# A helical minibinder against a bacterial dehydrogenase

A lone proline stands out at this site on a dehydrogenase from Pseudomonadota. It lies in a loop, whereas the rest of the site is helical, with leucines and polar residues set among many acidic side chains.

Target sequence: MNDQQWFEYHLDQLLESLNKLEALPEFAPEHISETDELFLENFQHLIESMSTHSGDWYAEGQDVINQLVRLYPQHTHLASRDLFWFFGGDCLHFLDDEEIEFYQNMEELRFQAEQQGLHFDYEALKDRFGKTTH

Starting binder: MSVHIKAALSALERLYEKALVLYKKKPSDDLKELMKLIAETYSDVANLATSDHDEMRKKLKRMEELVEKIGDEKLSRKFKIVDKLVIYLINN

Predicted structure:
């Protein structure tokens, strides 16, 4: 998986997270608060920024993940731990040492596979060597 | 399907849902036309490889005019996201 494929994998993870958040009853249009609606707008704007390669989307992503954890601690599991690693910065404070070691190893294996022209099956490696998280 | 196409389709769904909420509260011909154009653009993006990109640009321009005339701030913000995503797809 090259850098573009890695980027697109994480963008797809964000789309899945947004869909899961929007499916929650409290986020339904008839119940949604102004605060919750603004959060969903920030999430959608991040997806647009990444999809169009515009703005400082790394910093925007860190902000959205931090908002998720602060405002919705009961829903943080709807964002994969991959996203916390991918955006980095203050998001790394939410990962334990085992998760950090796992992601460092995955980055090394991805780099080695790219250098050798080999297929990098991240989902298979994550299932085999990954920590189960909620 | 490209993740960029998925992002544009997702944004079009949210724009349509907002337009529909506004229409249910206060029906208007402008909102009816806007919802039609959103649905057509959704189909164009879903079939991007065989779609007429110049016609897609014209529909986006007309949607922009309708959104400005309707004057709903949240609808306008959602449209800006759709516009950027779809224009990016057409140009790349």
């Amino acid at each position: 998986m090259n850098d573009q494929q890695w980027f697109e994998y994480h963008l797809d993870q964000l789309l899945e997270s947004l869909n899961k958040l929007e499916a929650l009853p409290e986020f339904a249009p008839e119940h949604i608060s102004e605060t919750d609606e603004l959060f969903l707008e920030n999430f959608q704007h991040l997806i647009e920024s990444m999809s169009t390669h515009s703005g400082d989307w790394y910093a925007e992503g860190q902000d959205v993940i931090n908002q998720l954890v602060r405002l919705y601690p009961q829903h943080t599991h709807l964002a994969s731990r991959d996203l916390f690693w991918f955006f980095g910065g203050d998001c790394l404070h939410f990962l334990d040492d085992e998760e950090i070691e796992f992601y460092q190893n995955m980055e090394e294996l991805r780099f080695q596979a790219e250098q050798q022209g080999l297929h990098f099956d991240y989902e298979a490696l994550k299932d085999r060597f990954g920590k189960t998280t909620h | 399907m490209s993740v960029h196409i998925k992002a544009a389709l997702s944004a079009l769904e949210r724009l349509y849902e907002k337009a529909l909420v506004l229409y249910k509260k206060k029906p208007s011909d402008d909102l009816k036309e806007l919802m039609k154009l959103i649905a057509e653009t959704y189909s164009d993006v879903a079939n991007l490889a065989t779609s007429d990109h110049d016609e897609m640009r014209k529909k986006l321009k007309r949607m922009e005019e309708l959104v400005e005339k309707i004057g709903d701030e949240k609808l306008s913000r959602k449209f800006k996201i759709v516009d950027k995503l779809v224009i990016y797809l057409i140009n790349n």

All structures and outcomes described here are computed, and none has been confirmed by experiment. The binder meets the target with its first and fourth helices. Each round makes one change to the reference, meaning the best design up to that point.

## The start of helix 1 and the end of helix 4

Round 1 makes the change Val3Leu in helix 1, which is predicted to be very harmful. The binder's valine rests against the target's Glu8, Leu11 and Asp12. With leucine, the binder cannot be placed reliably, so there are no new contacts to inspect. A short, branched side chain may fit here better than a longer one, and the starting design remains the reference.

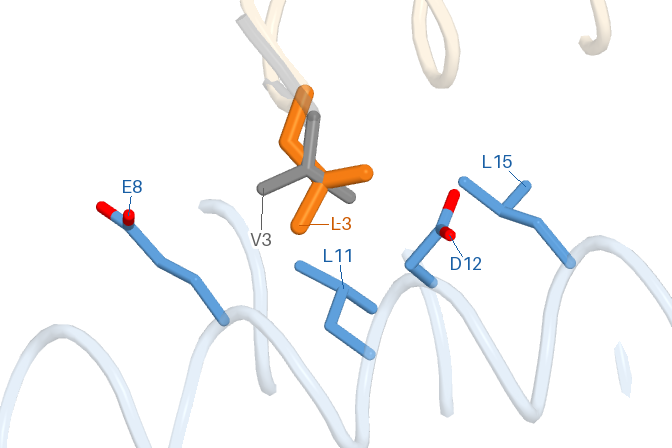
Val3Leu, with the old side chain in gray, the new one in orange, and the target's Glu8, Leu11, Asp12 and Leu15 in blue. The close-ups each come from a single predicted structure, whose polar contacts are dashed; the text goes by what most predictions agree on, which may be fewer bonds.

In round 2, Tyr88Asn near the end of helix 4 greatly increases predicted affinity. Tyrosine lies against the target's Thr52; asparagine keeps that contact and adds a hydrogen bond to the backbone of the target's Ser51. Elsewhere, the binder's Arg14 loses touch with the target's Leu18. A compact amide seems to suit this polar edge better than a large ring. The design with Asn88 becomes the reference.

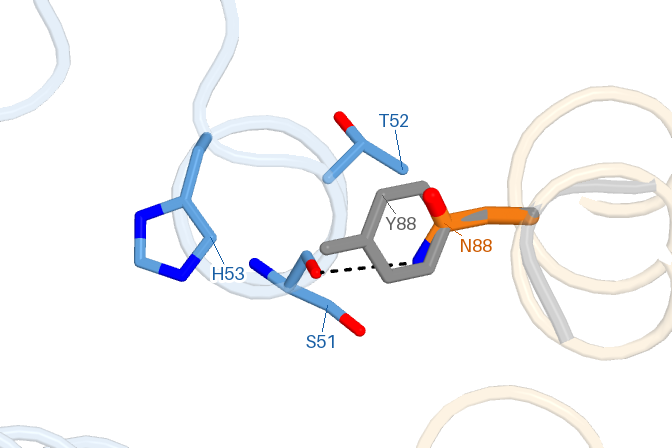
Tyr88Asn beside the target's Ser51, Thr52 and His53.

Round 3 tries His4Gln in helix 1, and it is computed to be strongly unfavorable. Histidine forms hydrogen bonds to the target's Glu8 and Ser51, including the serine's backbone, and also presses against that serine. Glutamine only grazes these residues. Although an amide can donate and accept hydrogen bonds, its flexible stem probably fails to present it as the imidazole ring is presented. His4 stays.

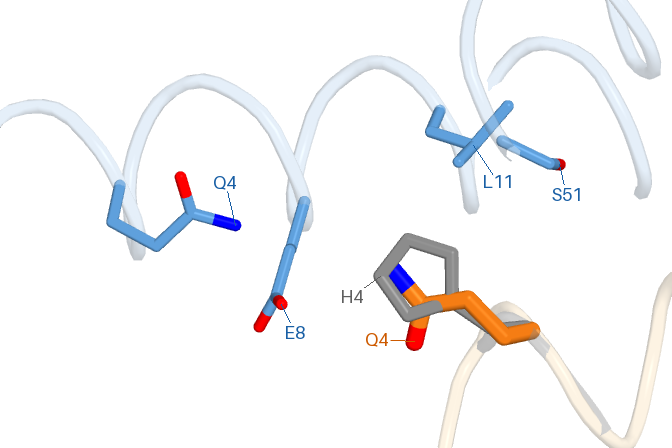
His4Gln with the target's Gln4, Glu8, Leu11 and Ser51.

## Along the target's acidic side chains

Arg77Glu, the change to helix 4 in round 4, is predicted to be highly deleterious. Arginine lies along the target's Glu41 and forms a salt bridge with it, whereas glutamate puts one negative charge beside another. The binder's Lys74 shifts to Glu41, abandoning its bridges to the target's Glu34 and Glu37. Repulsion and this rearrangement are likely causes, and the change is dropped.

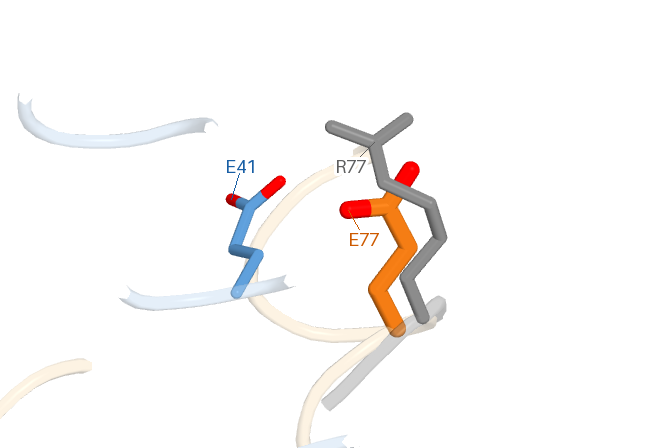
Arg77Glu next to the target's Glu41.

Round 5 brings Lys6Gly to helix 1, and predicted affinity decreases sharply. Lysine forms a salt bridge with the target's Asp12, while the glycine variant yields no dependable model of the complex. Glycine removes the charge and also tends to loosen helices, so either effect could contribute. The reference keeps its lysine.

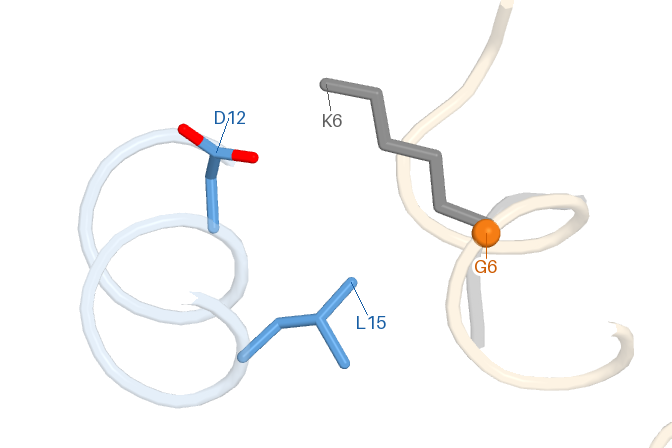
Lys6Gly with the target's Asp12 and Leu15.

Round 6 places Leu85Tyr on helix 4, a change computed to be very unfavorable. Leucine leans on the target's Glu48, a reminder that glutamate offers methylene groups for packing as well as a charge. With tyrosine, the binder's position is uncertain. The ring may be too bulky for the space, although no modelled contact establishes this. Leu85 is retained.

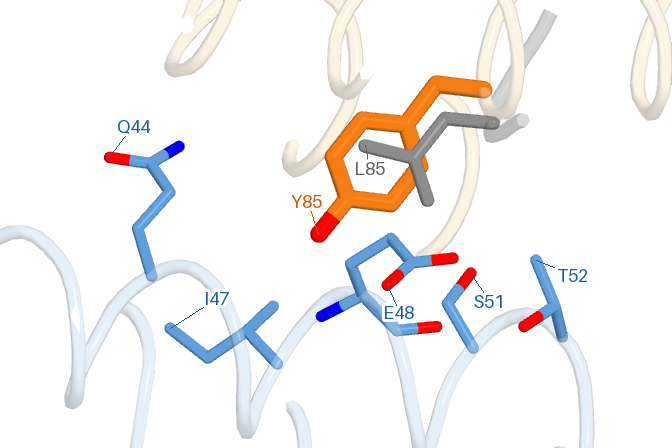
Leu85Tyr among the target's Gln44, Ile47, Glu48, Ser51 and Thr52.

In round 7, Lys6Phe is predicted to be severely harmful. Phenylalanine cannot replace the salt bridge to the target's Asp12, and no trustworthy arrangement of the chains emerges. Since a tiny residue and a large hydrophobic one both fare badly, the missing positive charge is the simplest shared explanation. Lys6 again stays.

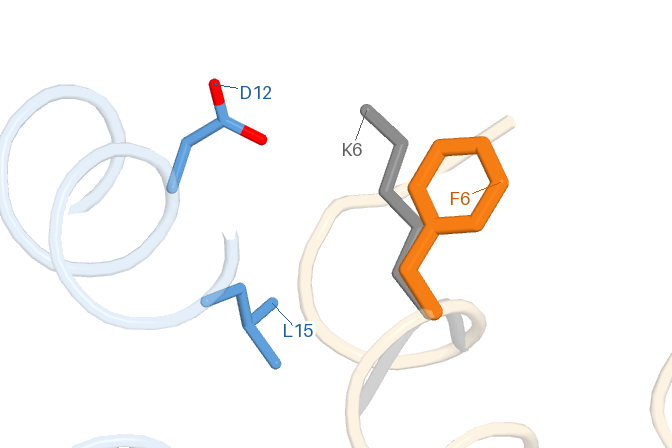
Lys6Phe alongside the target's Asp12 and Leu15.

With Lys74Asp on helix 4 in round 8, predicted affinity decreases steeply. Lysine forms salt bridges with the target's Glu34 and Glu37 and rests against the latter. Aspartate instead brings a carboxylate close to the target's Glu37 and Glu41. This acidic cluster probably repels the added negative charge, and the reference is unchanged.

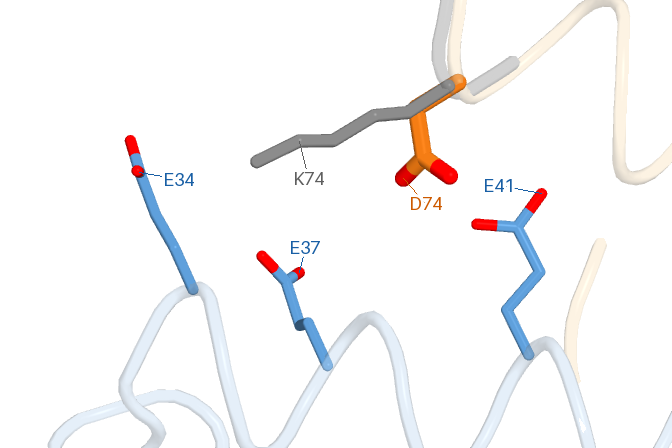
Lys74Asp facing the target's Glu34, Glu37 and Glu41.

## Helix 1 and the target's leucines

Round 9 introduces Ser10His in the middle of helix 1, and it is predicted to be beneficial. Serine hardly reaches the target's Leu15 and Gln44. Histidine extends far enough to lie against the target's Leu15, Leu18 and Glu22, and it forms a hydrogen bond to Glu22. A flat ring with polar nitrogens plausibly suits a spot where hydrophobic and acidic surfaces meet.

Other contacts adjust as well. The binder's Lys6 takes over from its Ala7 in touching the target's Leu15, the binder's Lys18 gains a salt bridge to the target's Glu37, and the binder's Arg14 leaves the target's Gln44. His10 joins Asn88 in the reference.

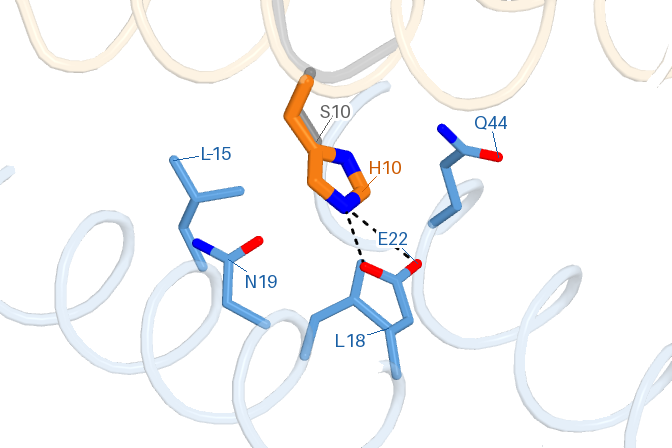
Ser10His with the target's Leu15, Leu18, Asn19, Glu22 and Gln44.

Round 10 repeats Val3Leu on this new reference, where it is computed to be strongly unfavorable. This time the complex can be modelled, and leucine touches the target's Glu8, Leu11 and Asp12 just as valine does. The losses lie along the helix: the binder's His4 gives up its hydrogen bond to Glu8, and its Lys6 and His10 no longer lie against the target's Leu15 and Glu22, respectively. His10 does gain a hydrogen bond to the target's Asn19. The longer side chain may nudge helix 1 out of position, so Val3 is kept.

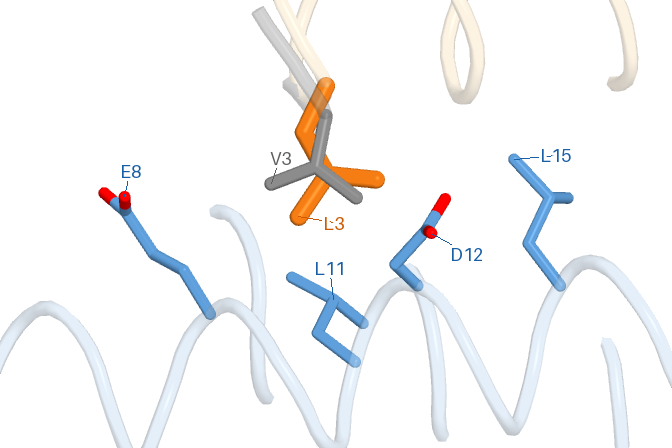
Val3Leu against the target's Glu8, Leu11, Asp12 and Leu15.

## The proline loop and the helices on either side

In round 11, Glu17Lys on helix 1 is predicted to be harmful. Both side chains touch the target's Pro29, so the local contact does not explain the result. Farther off, the binder loses the bridge from Lys18 to the target's Glu37 and the contact of Ile81 with the target's His45. It gains hydrogen bonds from His10 and Arg14 to the target's Asn19 and Gln44, respectively. Extra positive charge is evidently no guarantee of improvement on an acidic target, and Glu17 remains.

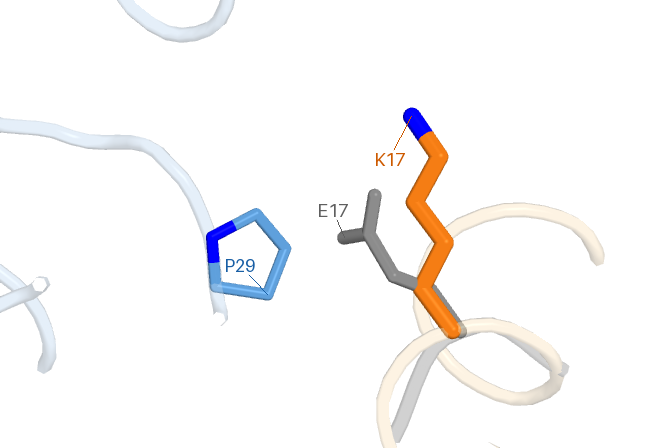
Glu17Lys beside the target's Pro29.

Round 12 tests Val3Tyr, and predicted affinity decreases greatly. Valine's fit against the target's Glu8, Leu11 and Asp12 gives way to a complex too uncertain to interpret. Together with the leucine results, this suggests that binder position 3 has little room to spare. The reference stands.

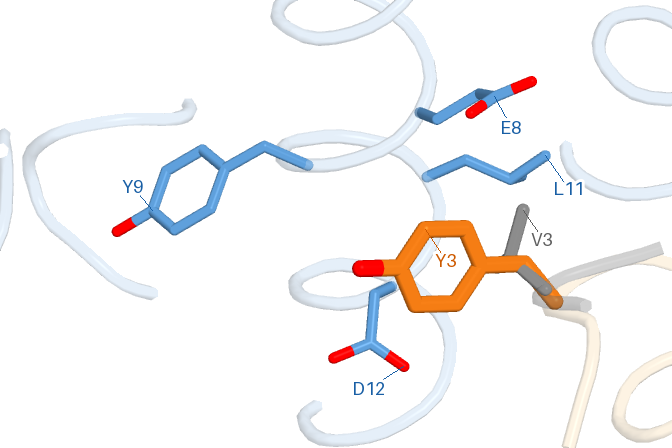
Val3Tyr with the target's Glu8, Tyr9, Leu11 and Asp12.

Ile81Lys, made in the middle of helix 4 in round 13, is predicted to be highly deleterious. Isoleucine nestles against the target's Gln44, His45 and Glu48, while lysine keeps only Gln44 and His45. Elsewhere, the binder's Lys84 gains a salt bridge to Glu48 and touches the target's Thr52, and its His4 bonds to the backbone of the target's Ser51. The binder's Lys18, however, loses its bridge to the target's Glu37. The new polar contacts apparently cannot make up for a branched hydrophobic side chain, and Ile81 stays.

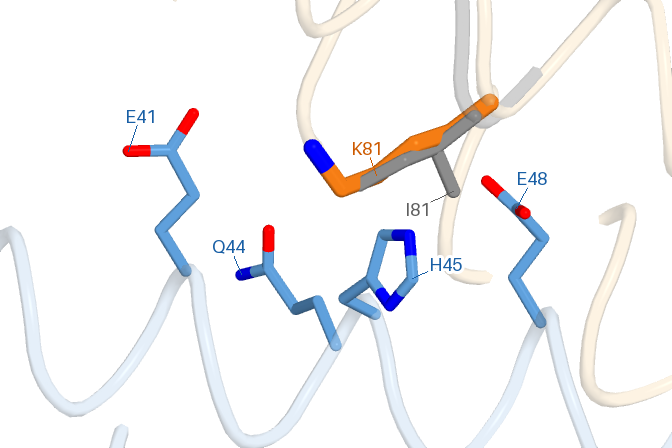
Ile81Lys among the target's Glu41, Gln44, His45 and Glu48.

Round 14 makes the change His4Thr, which is computed to be unfavorable. Threonine still touches the target's Ser51 but lacks histidine's hydrogen bonds to that serine and to the target's Glu8. Packing is also lost between the binder's His10 and Arg14 and the target's Glu22, and between the binder's Ile81 and the target's His45. As with glutamine, polarity alone seems insufficient without the ring's geometry. His4 is retained.

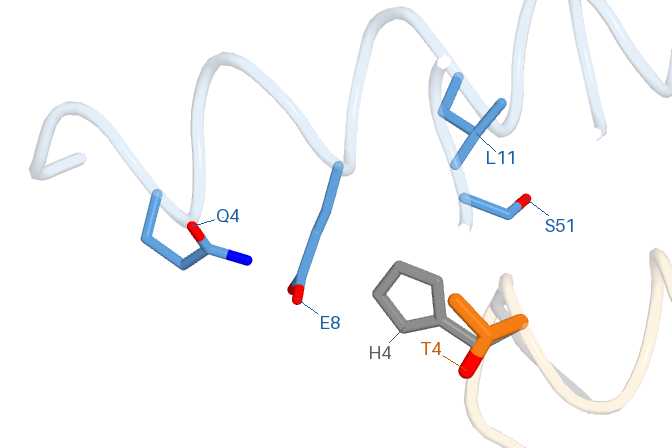
His4Thr near the target's Gln4, Glu8, Leu11 and Ser51.

In round 15, Glu17Gln is predicted to be very harmful. Glutamate rests on the target's Pro29, whereas glutamine, despite its similar shape, makes no lasting contact with the target. The binder's Asn88 loses its hydrogen bond to the backbone of the target's Ser51, and its His10 trades packing against the target's Glu22 for a hydrogen bond to Asn19. Both replacements at position 17 remove a negative charge, which may help to organize the binder's nearby basic side chains, but the contacts leave the size of the loss unexplained. The change is discarded.

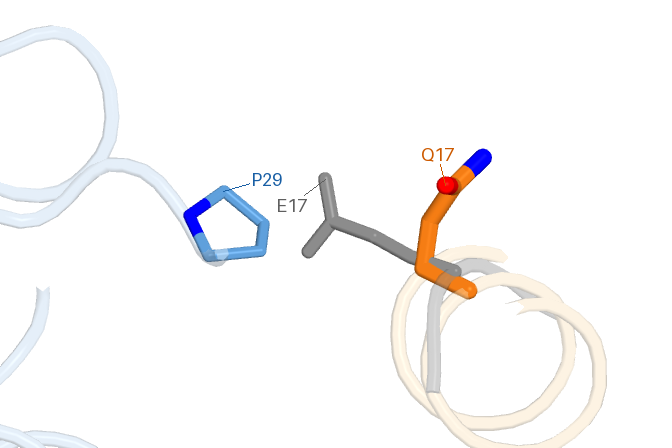
Glu17Gln with the target's Pro29.

Round 16 puts Lys74Met on helix 4, and predicted affinity increases. Lysine's salt bridges to the target's Glu34 and Glu37 disappear, and methionine lies along the target's Glu37 and Glu41. The binder's Lys78 now bridges to Glu41, its Val21 reaches the target's Pro29, and its His10 bonds to the target's Asn19. In exchange, the binder's Lys6 stops packing against the target's Leu15, as do its His10 and Arg14 against the target's Glu22.

Set beside the aspartate result, this suggests that position 74 can do without a positive charge but tolerates a negative one poorly. A flexible, neutral side chain may cover the glutamates' hydrocarbon stems while a neighbor supplies the countercharge. Met74 is carried into the reference.

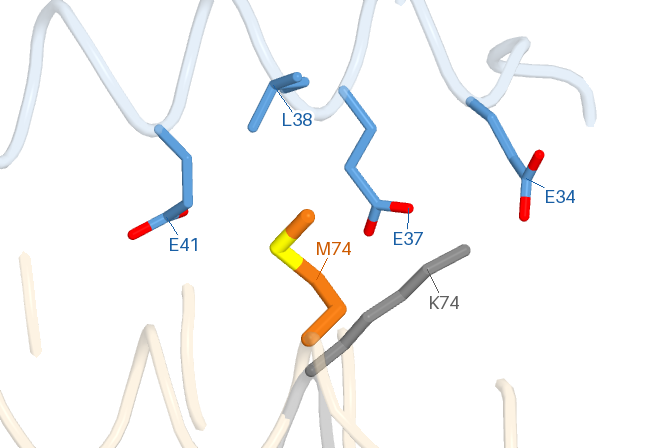
Lys74Met with the target's Glu34, Glu37, Leu38 and Glu41.

## The interface as a whole

The best design combines Ser10His, Lys74Met and Tyr88Asn. Its predicted affinity is far higher than that of the starting binder, and its interface is modelled with confidence.

Final binder: MSVHIKAALHALERLYEKALVLYKKKPSDDLKELMKLIAETYSDVANLATSDHDEMRKKLKRMEELVEKIGDEMLSRKFKIVDKLVINLINN

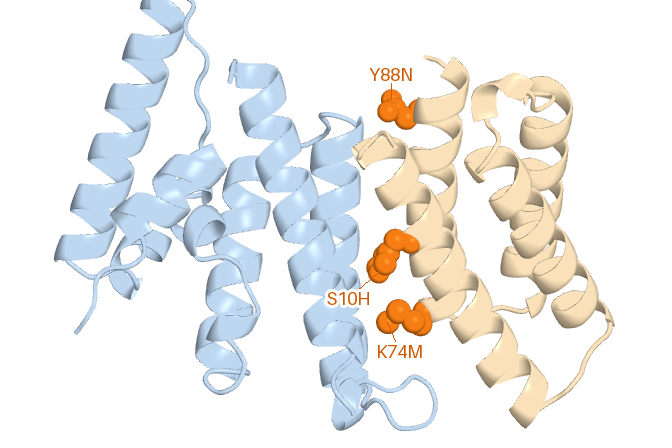
The whole final complex, with the target in pale blue, the binder in pale orange, and the side chains that differ from the start as orange spheres.

On the binder's helix 1, the predictions favor a compact valine at position 3, a histidine at 4 that bonds to the target's Glu8 and Ser51, and a lysine at 6 paired with the target's Asp12. At position 10, they prefer histidine to serine; in the final model its ring covers the target's Leu15 and Leu18 and bonds to Asn19, Glu22 and Gln44. Glutamate is preferred at 17, beside the target's Pro29, although the reason is uncertain.

On helix 4, they favor methionine at 74, branched hydrophobic residues at 81 and 85, and a small amide at 88. In the final model, Asn88 touches the target's Thr52 without its earlier backbone hydrogen bond, so its size may matter as much as its bonding.

The predictions disfavor extra bulk at binder positions 3 and 85, loss of the histidine at 4 or the lysine at 6, and acidic residues at 74 and 77. They also disfavor adding lysine at 17 or 81. Acidic as this target is, the models reward a binder that combines well-placed positive charges with close-fitting neutral side chains.